# Shaping a nanobody against YybR

A phenylalanine sits on a helix of the putative HTH-type transcriptional regulator YybR from Methanobrevibacter, just ahead of a loop rich in basic residues. It marks the site approached by a 124-residue nanobody.

Target sequence: MNNDKKAGKCPMELAMELISRKWVIQILRDMFFRKKRFNEFKDGKSNLSNKVLSNCLKEMEENGLISRNSDENNQSIDYTLTDKGKKLNKVIYELAMFTLTTDLGNDFYDDETKIELENIFKNTLINNY

Starting nanobody: AVQLQASGGGFVQPGGSLRLSCAASGFIFRLHNMGWFRQAPGKEREFVSYINAFSGNTYYEDSVKGRFTISRDNSKNTVYLQMNSLRAEDTATYYCAAVPMFTGSTSEENWDYWGQGTQVTVSS

Folding the sequences together gives this model.
């Protein structure tokens, strides 16, 4: 039996194929924070063009991380996490905690701010999932 | 206790201007998106504008874009709405609201804290 074909990739490499593209993690964060409209994802991302965002959302949908939903009555389009995409909640949480619990955050946040940010991320990504 | 105190409403003729203020306490203001919603008689509450906590980026409902300007002063824990070129259809109770940063902000149900509102009446 040739086990090399079935065990040729680290699980991290498989995950990285889906999430290592620029903006994917930030858009996933935004959706956990209940953003759902195209223009909401551009907020705070001054170098994110409409074309790049559109391509990113299309790839995330093709990879099964998000769903694109139309409201036939008013023709609005919402983007929401799939069940597969929701399983990345703890990945987003631990990235935030890395910044908040190491020296990366020390130039930006005092202790009161770190505590509040920890609560915000925990409530949104852990307590609600 | 969280408090959002909106003020600055009043009676104004069409084409006039008003500046609304909303003083906040009871939460870490600089970590919250601040926004304005309005409710006209017989209508559902609708989004008007919000301003992001860190970036300062602003969003406006299409009918007010170019006429209204939202701003914030973190040193005073206060958000403002400058309303220019007012029209009769802008008549409503205006509510300020707050939600933690990063939260999707155009949907009314996503906002945690609400002020009591201030009345704006635009009539000739």
């Amino acid at each position: 039996m040739n086990n090399d074909k079935k065990a040729g990739k680290c699980p991290m490499e498989l995950a990285m194929e889906l999430i290592s593209r620029k903006w994917v993690i930030q858009i996933l964060r935004d959706m956990f924070f209940r953003k759902k409209r195209f223009n909401e994802f551009k907020d705070g991302k001054s170098n994110l063009s409409n074309k790049v965002l559109s391509n990113c959302l299309k790839e995330m949908e093709e990879n099964g991380l998000i769903s694109r939903n139309s409201d036939e009555n008013n023709q609005s389009i919402d983007y929401t996490l799939t069940d597969k995409g929701k399983k990345l909640n703890k990945v987003i949480y631990e990235l935030a905690m890395f910044t908040l619990t190491t020296d990366l955050g020390n130039d930006f946040y005092d202790d009161e701010t770190k505590i509040e940010l920890e609560n915000i991320f925990k409530n949104t990504l852990i307590n609600n999932y | 206790a969280v408090q959002l105190q909106a003020s600055g409403g009043g009676f104004v003729q069409p084409g006039g201007s008003l500046r609304l203020s909303c003083a906040a306490s009871g939460f870490i203001f600089r970590l919250h998106n601040m926004g304005w919603f309005r409710q006209a008689p017989g209508k559902e509450r609708e989004f008007v504008s919000y301003i992001n906590a860190f970036s300062g980026n602003t969003y406006y409902e299409d009918s007010v874009k170019g006429r209204f300007t939202i701003s914030r002063d973190n040193s005073k824990n206060t958000v403002y709405l400058q309303m220019n070129s007012l029209r009769a259809e802008d008549t409503a109770t205006y509510y300020c609201a707050a939600v933690p940063m990063f939260t999707g902000s155009t949907s009314e149900e996503n906002w945690d804290y609400w002020g009591q509102g201030t009345q704006v009446t635009v009539s000739s």

All structures and binding effects here come from computation rather than measurement. Residues are numbered sequentially along each chain, not by an antibody scheme. Substitutions are always in the nanobody, and each variant is compared with the parent, the best design so far, which stays in place unless a variant improves on it.

## The target helix around E116 and I120

L31->D replaces a CDR1 leucine that rests against the target's T113 and E116. Placed in the parent, it seems unfavorable to predicted binding. The variant cannot be positioned reliably on the target, but aspartate plausibly removes nonpolar surface while bringing a negative charge near E116.

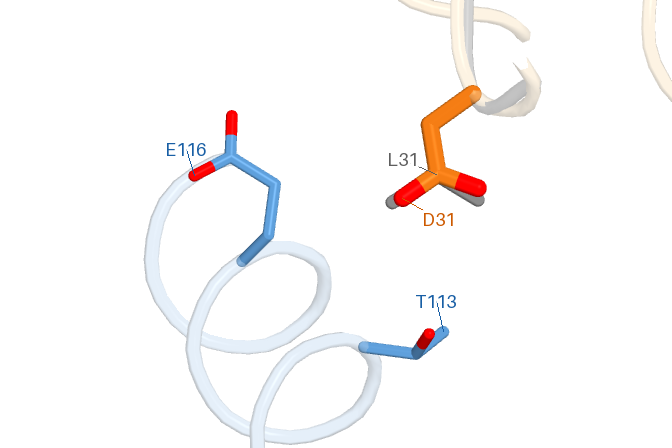
L31->D is overlaid on the parent's pose, with the old side chain gray, the new one orange and target residues T113 and E116 blue. Throughout, dashed lines are the polar contacts of just the one model drawn; the discussion ignores those that don't recur across predictions.

Next, V99->E and P100->Y are examined together in CDR3, where the valine grazes the target's R34 and the proline lies against its I120. Modelled binding is diminished. No dependable pose emerges, and neither substitution can be blamed alone.

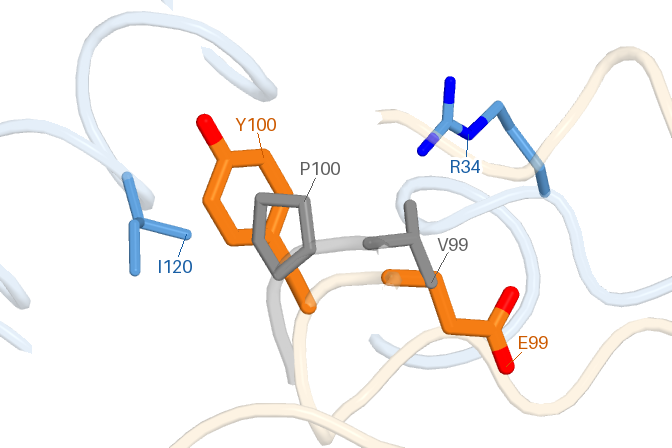
P100->Y and V99->E are shown with target residues R34 and I120.

## Around the target's D43 and F33

N52->S shortens a CDR2 residue that hydrogen-bonds to the target's D43. Predicted binding strength is higher than for the parent, so this variant takes its place. Serine keeps the bond, while the binder's F54 settles against target G44 and its S107 bonds to target K36. The smaller side chain may let the neighboring loops sit closer.

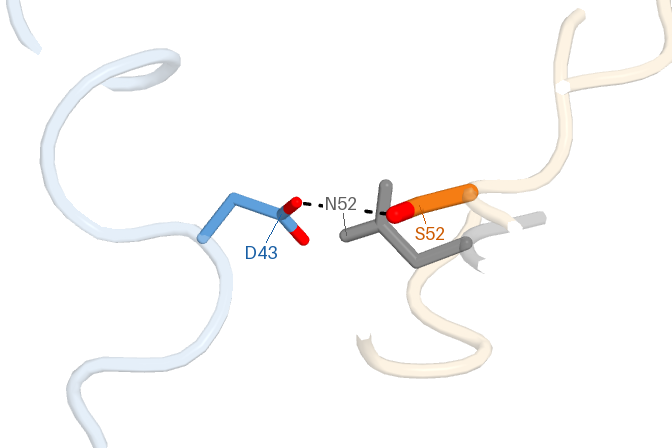
N52->S is shown with target residue D43.

F102->D replaces a CDR3 ring lodged against the target's F33 and F121. Once it is in the sequence, affinity is expected to be far lower. The aspartate makes a backbone hydrogen bond to target K35 but lies near the like charge of target D43, and the backbone bond between binder G104 and target F33 disappears. The binder's M101 moves against the aromatic patch, apparently without making up for the lost ring.

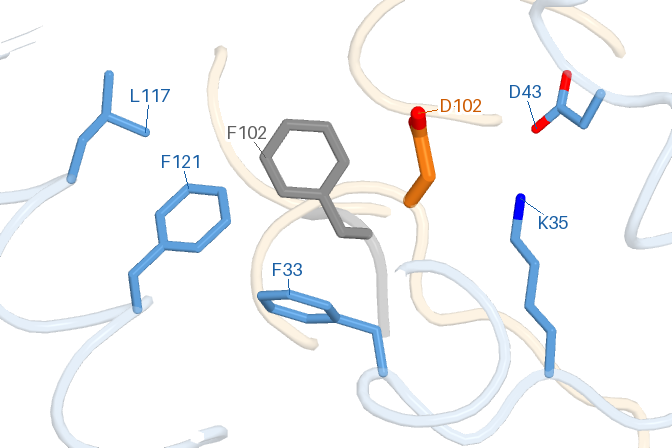
F102->D is shown among target residues F33, K35, D43, L117 and F121.

S52->Y and T103->L change the serine bonded to target D43 and a threonine that skims target F33, R34 and K35. The pair seems strongly unfavorable to computed binding. With no trustworthy pose to inspect, crowding at position 52 is only a possibility, and the leucine may also contribute.

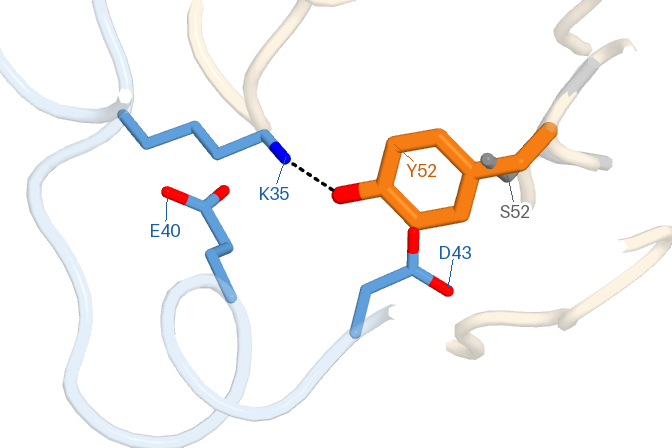
S52->Y is shown with target residues K35, E40 and D43.

Here I28->H and Y59->E are examined. The isoleucine leans on the target's E112 and E116, and the tyrosine hydrogen-bonds to its D43. Predicted binding is diminished. Histidine retains only E116, glutamate merely brushes target N39, and the binder's S55 also loses its bond to D43. Replacing a hydrogen-bond donor with an acid beside an aspartate is a likely cost, though the pairing prevents a firm assignment.

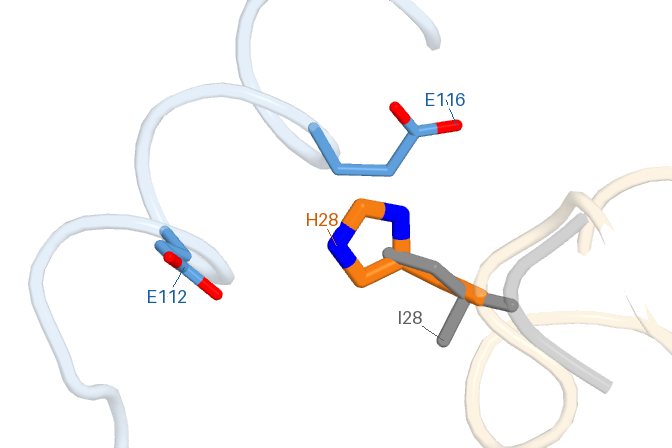
I28->H is shown with target residues E112 and E116.

## The basic loop and the neighboring aromatic patch

S52->R and N110->G alter the serine at target D43 and a CDR3 asparagine lying against target R34. Modelled binding strength is far lower than for the parent. Arginine forms a salt bridge with D43 but approaches the positive target K35, while glycine hardly reaches R34. The binder's G104 loses its backbone bond to target F33. Either substitution could be unseating the loops.

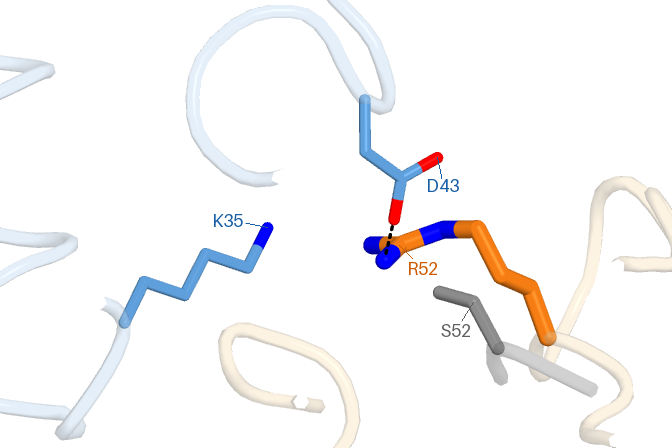
S52->R is shown with target residues K35 and D43.

N110->D changes only the asparagine beside target R34. With it in place, affinity is predicted to be much lower. The aspartate gains a salt bridge and a backbone hydrogen bond with R34, yet the backbone bonds from binder G104 and S105 to target F33 and E40 vanish. An attractive charge pair can apparently pull a loop out of register.

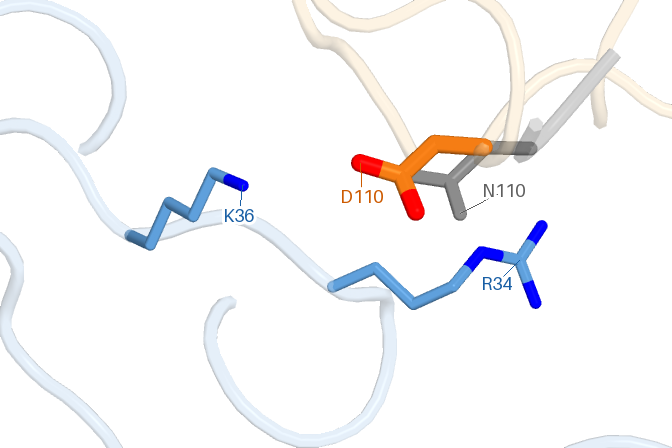
N110->D is shown with target residues R34 and K36.

M101->F replaces a methionine in marginal contact with the target's F33, L117 and I120. In the parent, it seems unfavorable to modelled binding. The ring meets L117, but the binder's G104 and S107 lose their bonds to target F33 and K36, suggesting that CDR3 shifts to fit the rigid side chain.

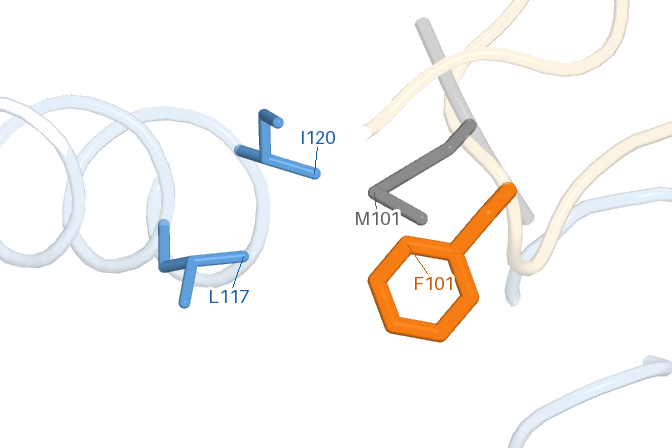
M101->F is shown with target residues L117 and I120.

N110->Y puts a ring in place of the asparagine against target R34. Computed binding is greatly diminished. Tyrosine still contacts R34 and hydrogen-bonds to target K36, but the binder's G104, S105 and S107 all lose their bonds. As with aspartate, a local gain seems to disturb the rest of the loop.

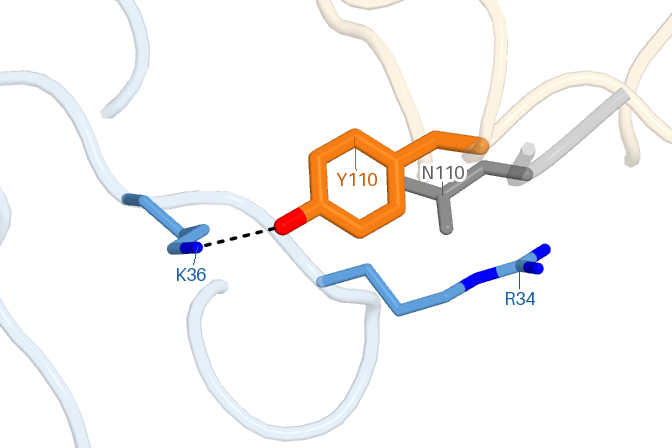
N110->Y is shown with target residues R34 and K36.

F102->I swaps the ring against target F33 and F121 for a branched hydrocarbon. Predicted binding strength is lower than for the parent. Isoleucine keeps both partners and adds target R29, so the contacts alone do not explain the drop. Taken with the larger loss for aspartate, it suggests that nonpolar character helps here and a flat aromatic face fits best.

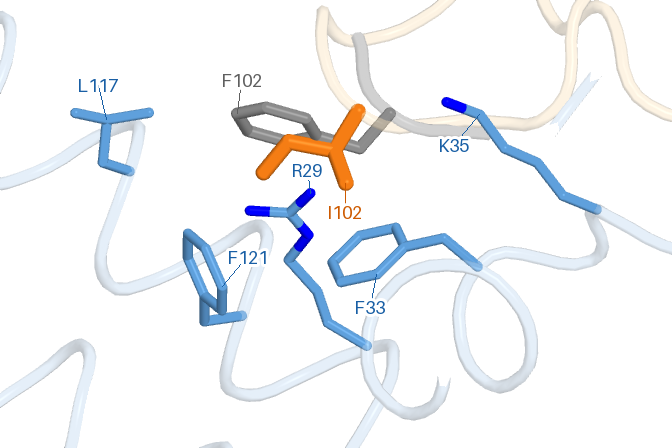
F102->I is shown among target residues R29, F33, K35, L117 and F121.

P100->F enlarges the proline that touches target I120. Once it is introduced, expected affinity is lower. The new ring reaches target F33 and L117 as well as I120, but the binder's F102 loses target F121. The rings may compete for one patch, and the loop may miss proline's rigidity.

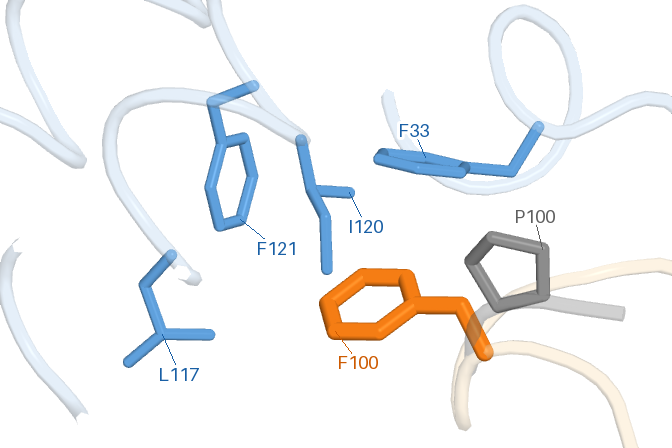
P100->F is shown with target residues F33, L117, I120 and F121.

## CDR1 and the polar stretch of CDR3

H32->R replaces a CDR1 histidine that only grazes target E116. It seems inconsequential for predicted binding. Arginine finds no lasting partner, a reminder that a nearby opposite charge does not guarantee a salt bridge.

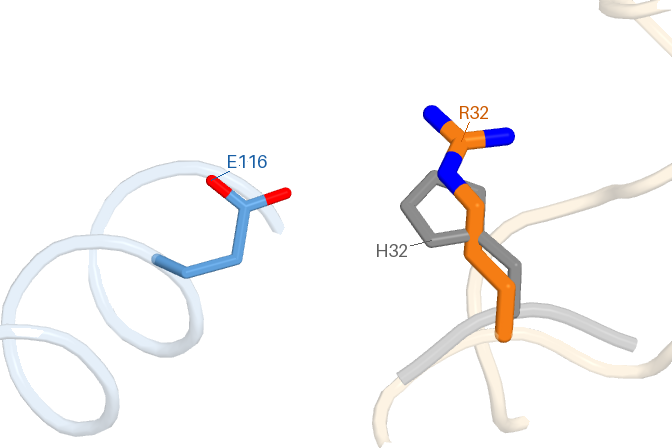
H32->R is shown with target residue E116.

Here S105->Y is examined, at a serine whose backbone bonds to target E40. Modelled binding is essentially unaffected, and the parent keeps its serine. The bond survives and the ring lies against E40, probably because a contact made through the backbone leaves some freedom in the side chain.

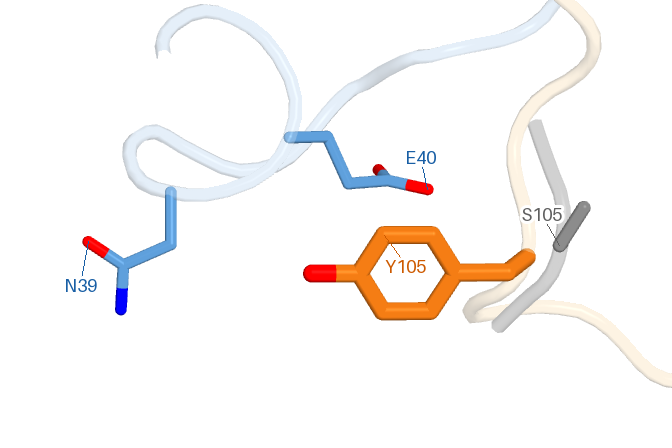
S105->Y is shown with target residues N39 and E40.

I28->R puts a positive charge where isoleucine rests on target E112 and E116. Computed binding strength is lower than for the parent. Arginine keeps both contacts and forms a salt bridge with E112, while binder F54 leaves target G44. The cause is unclear, although an exposed salt bridge may not repay the cost of immobilizing a long side chain.

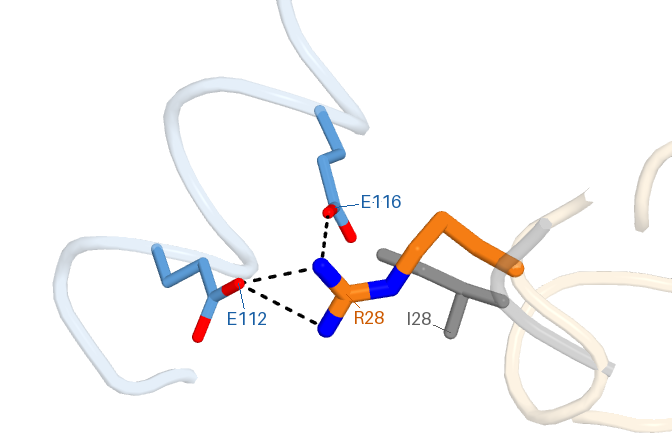
I28->R is shown with target residues E112 and E116.

E108->P changes a CDR3 glutamate with no persistent target contact. With proline in the sequence, affinity is predicted to be lower. It finds no partner either, but the binder's S105 and S107 lose their bonds to target E40 and K36. Its constrained backbone likely reshapes the loop.

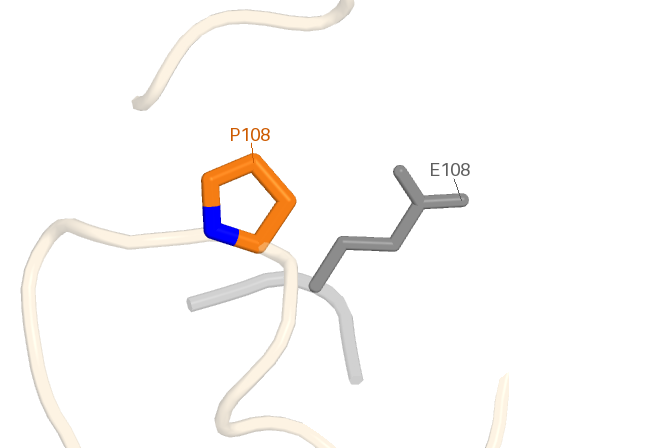
E108->P is shown, with no target residue near enough to draw.

R30->S and S107->D come together. The CDR1 arginine forms a salt bridge with the target's D110 and a hydrogen bond with its T113, while the CDR3 serine bonds to target K36. The pair seems strongly favorable to predicted binding, and this variant becomes the parent. Aspartate now forms a salt bridge with K36, whereas the new serine has no stable contact. The binder's L31 gains target L117 and I120, and its F102 gains target R29, although its S105 loses target E40. Better charge pairing, a resettled CDR1 or both could be responsible, since neither substitution is tested alone.

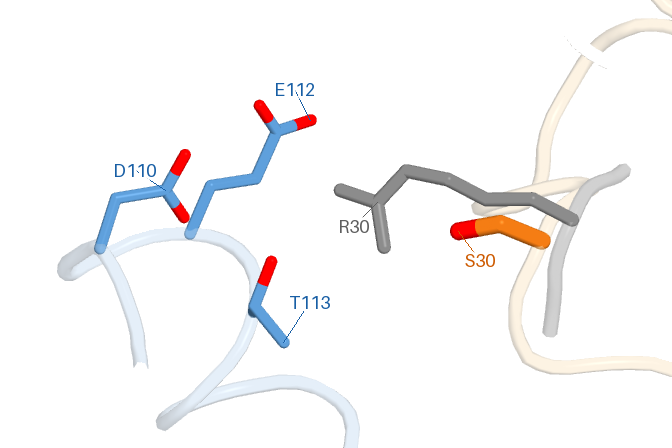
R30->S is shown with target residues D110, E112 and T113.

H32->Y revisits the histidine at the fringe of target E116. Modelled binding is enhanced, and the substitution is kept. Tyrosine hydrogen-bonds to E116 and lies against both it and target I120. A rigid ring tipped with a hydroxyl seems to suit this partly polar surface, where flexible arginine finds no hold.

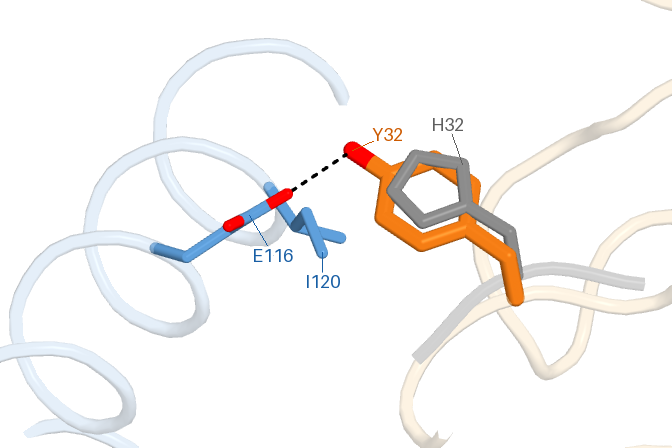
H32->Y is shown with target residues E116 and I120.

## The whole interface

The best design carries R30->S, H32->Y, N52->S and S107->D, and is predicted to bind far better than the start, with a confidently modelled interface.

Final nanobody: AVQLQASGGGFVQPGGSLRLSCAASGFIFSLYNMGWFRQAPGKEREFVSYISAFSGNTYYEDSVKGRFTISRDNSKNTVYLQMNSLRAEDTATYYCAAVPMFTGSTDEENWDYWGQGTQVTVSS

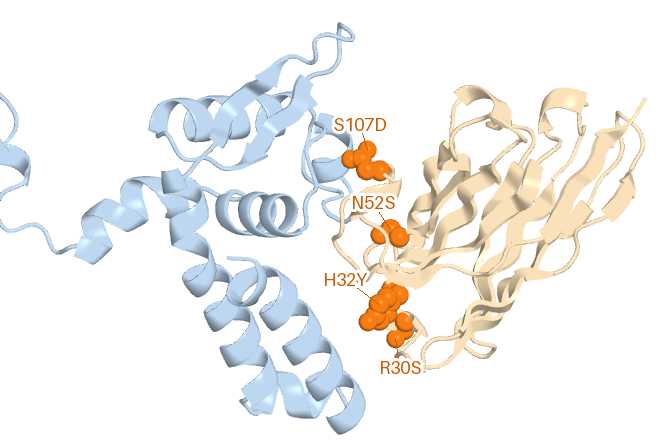
The final complex is shown with the target pale blue, the binder pale orange and the side chains that differ from the start as orange spheres.

In CDR3, the predictions favor phenylalanine at binder position 102 against target F33 and F121, with proline at 100 and methionine at 101 rather than additional rings. At the target's basic loop, they favor asparagine at binder position 110 beside R34, and aspartate at 107 facing K36, the latter supported only in combination with serine at 30.

Along the target helix bearing E116 and I120, they favor nonpolar side chains at binder positions 28 and 31 and tyrosine at 32. Around target D43, they favor neutral hydroxyl groups, from small serines at binder positions 52 and 55 and tyrosine at 59.

They argue against charges at the binder's nonpolar contacts, proline at 108 and probably bulk at 52. They also warn against gaining a salt bridge or extra packing at the expense of the backbone bond between binder G104 and target F33, since every variant seen to lose that bond is predicted to bind more weakly.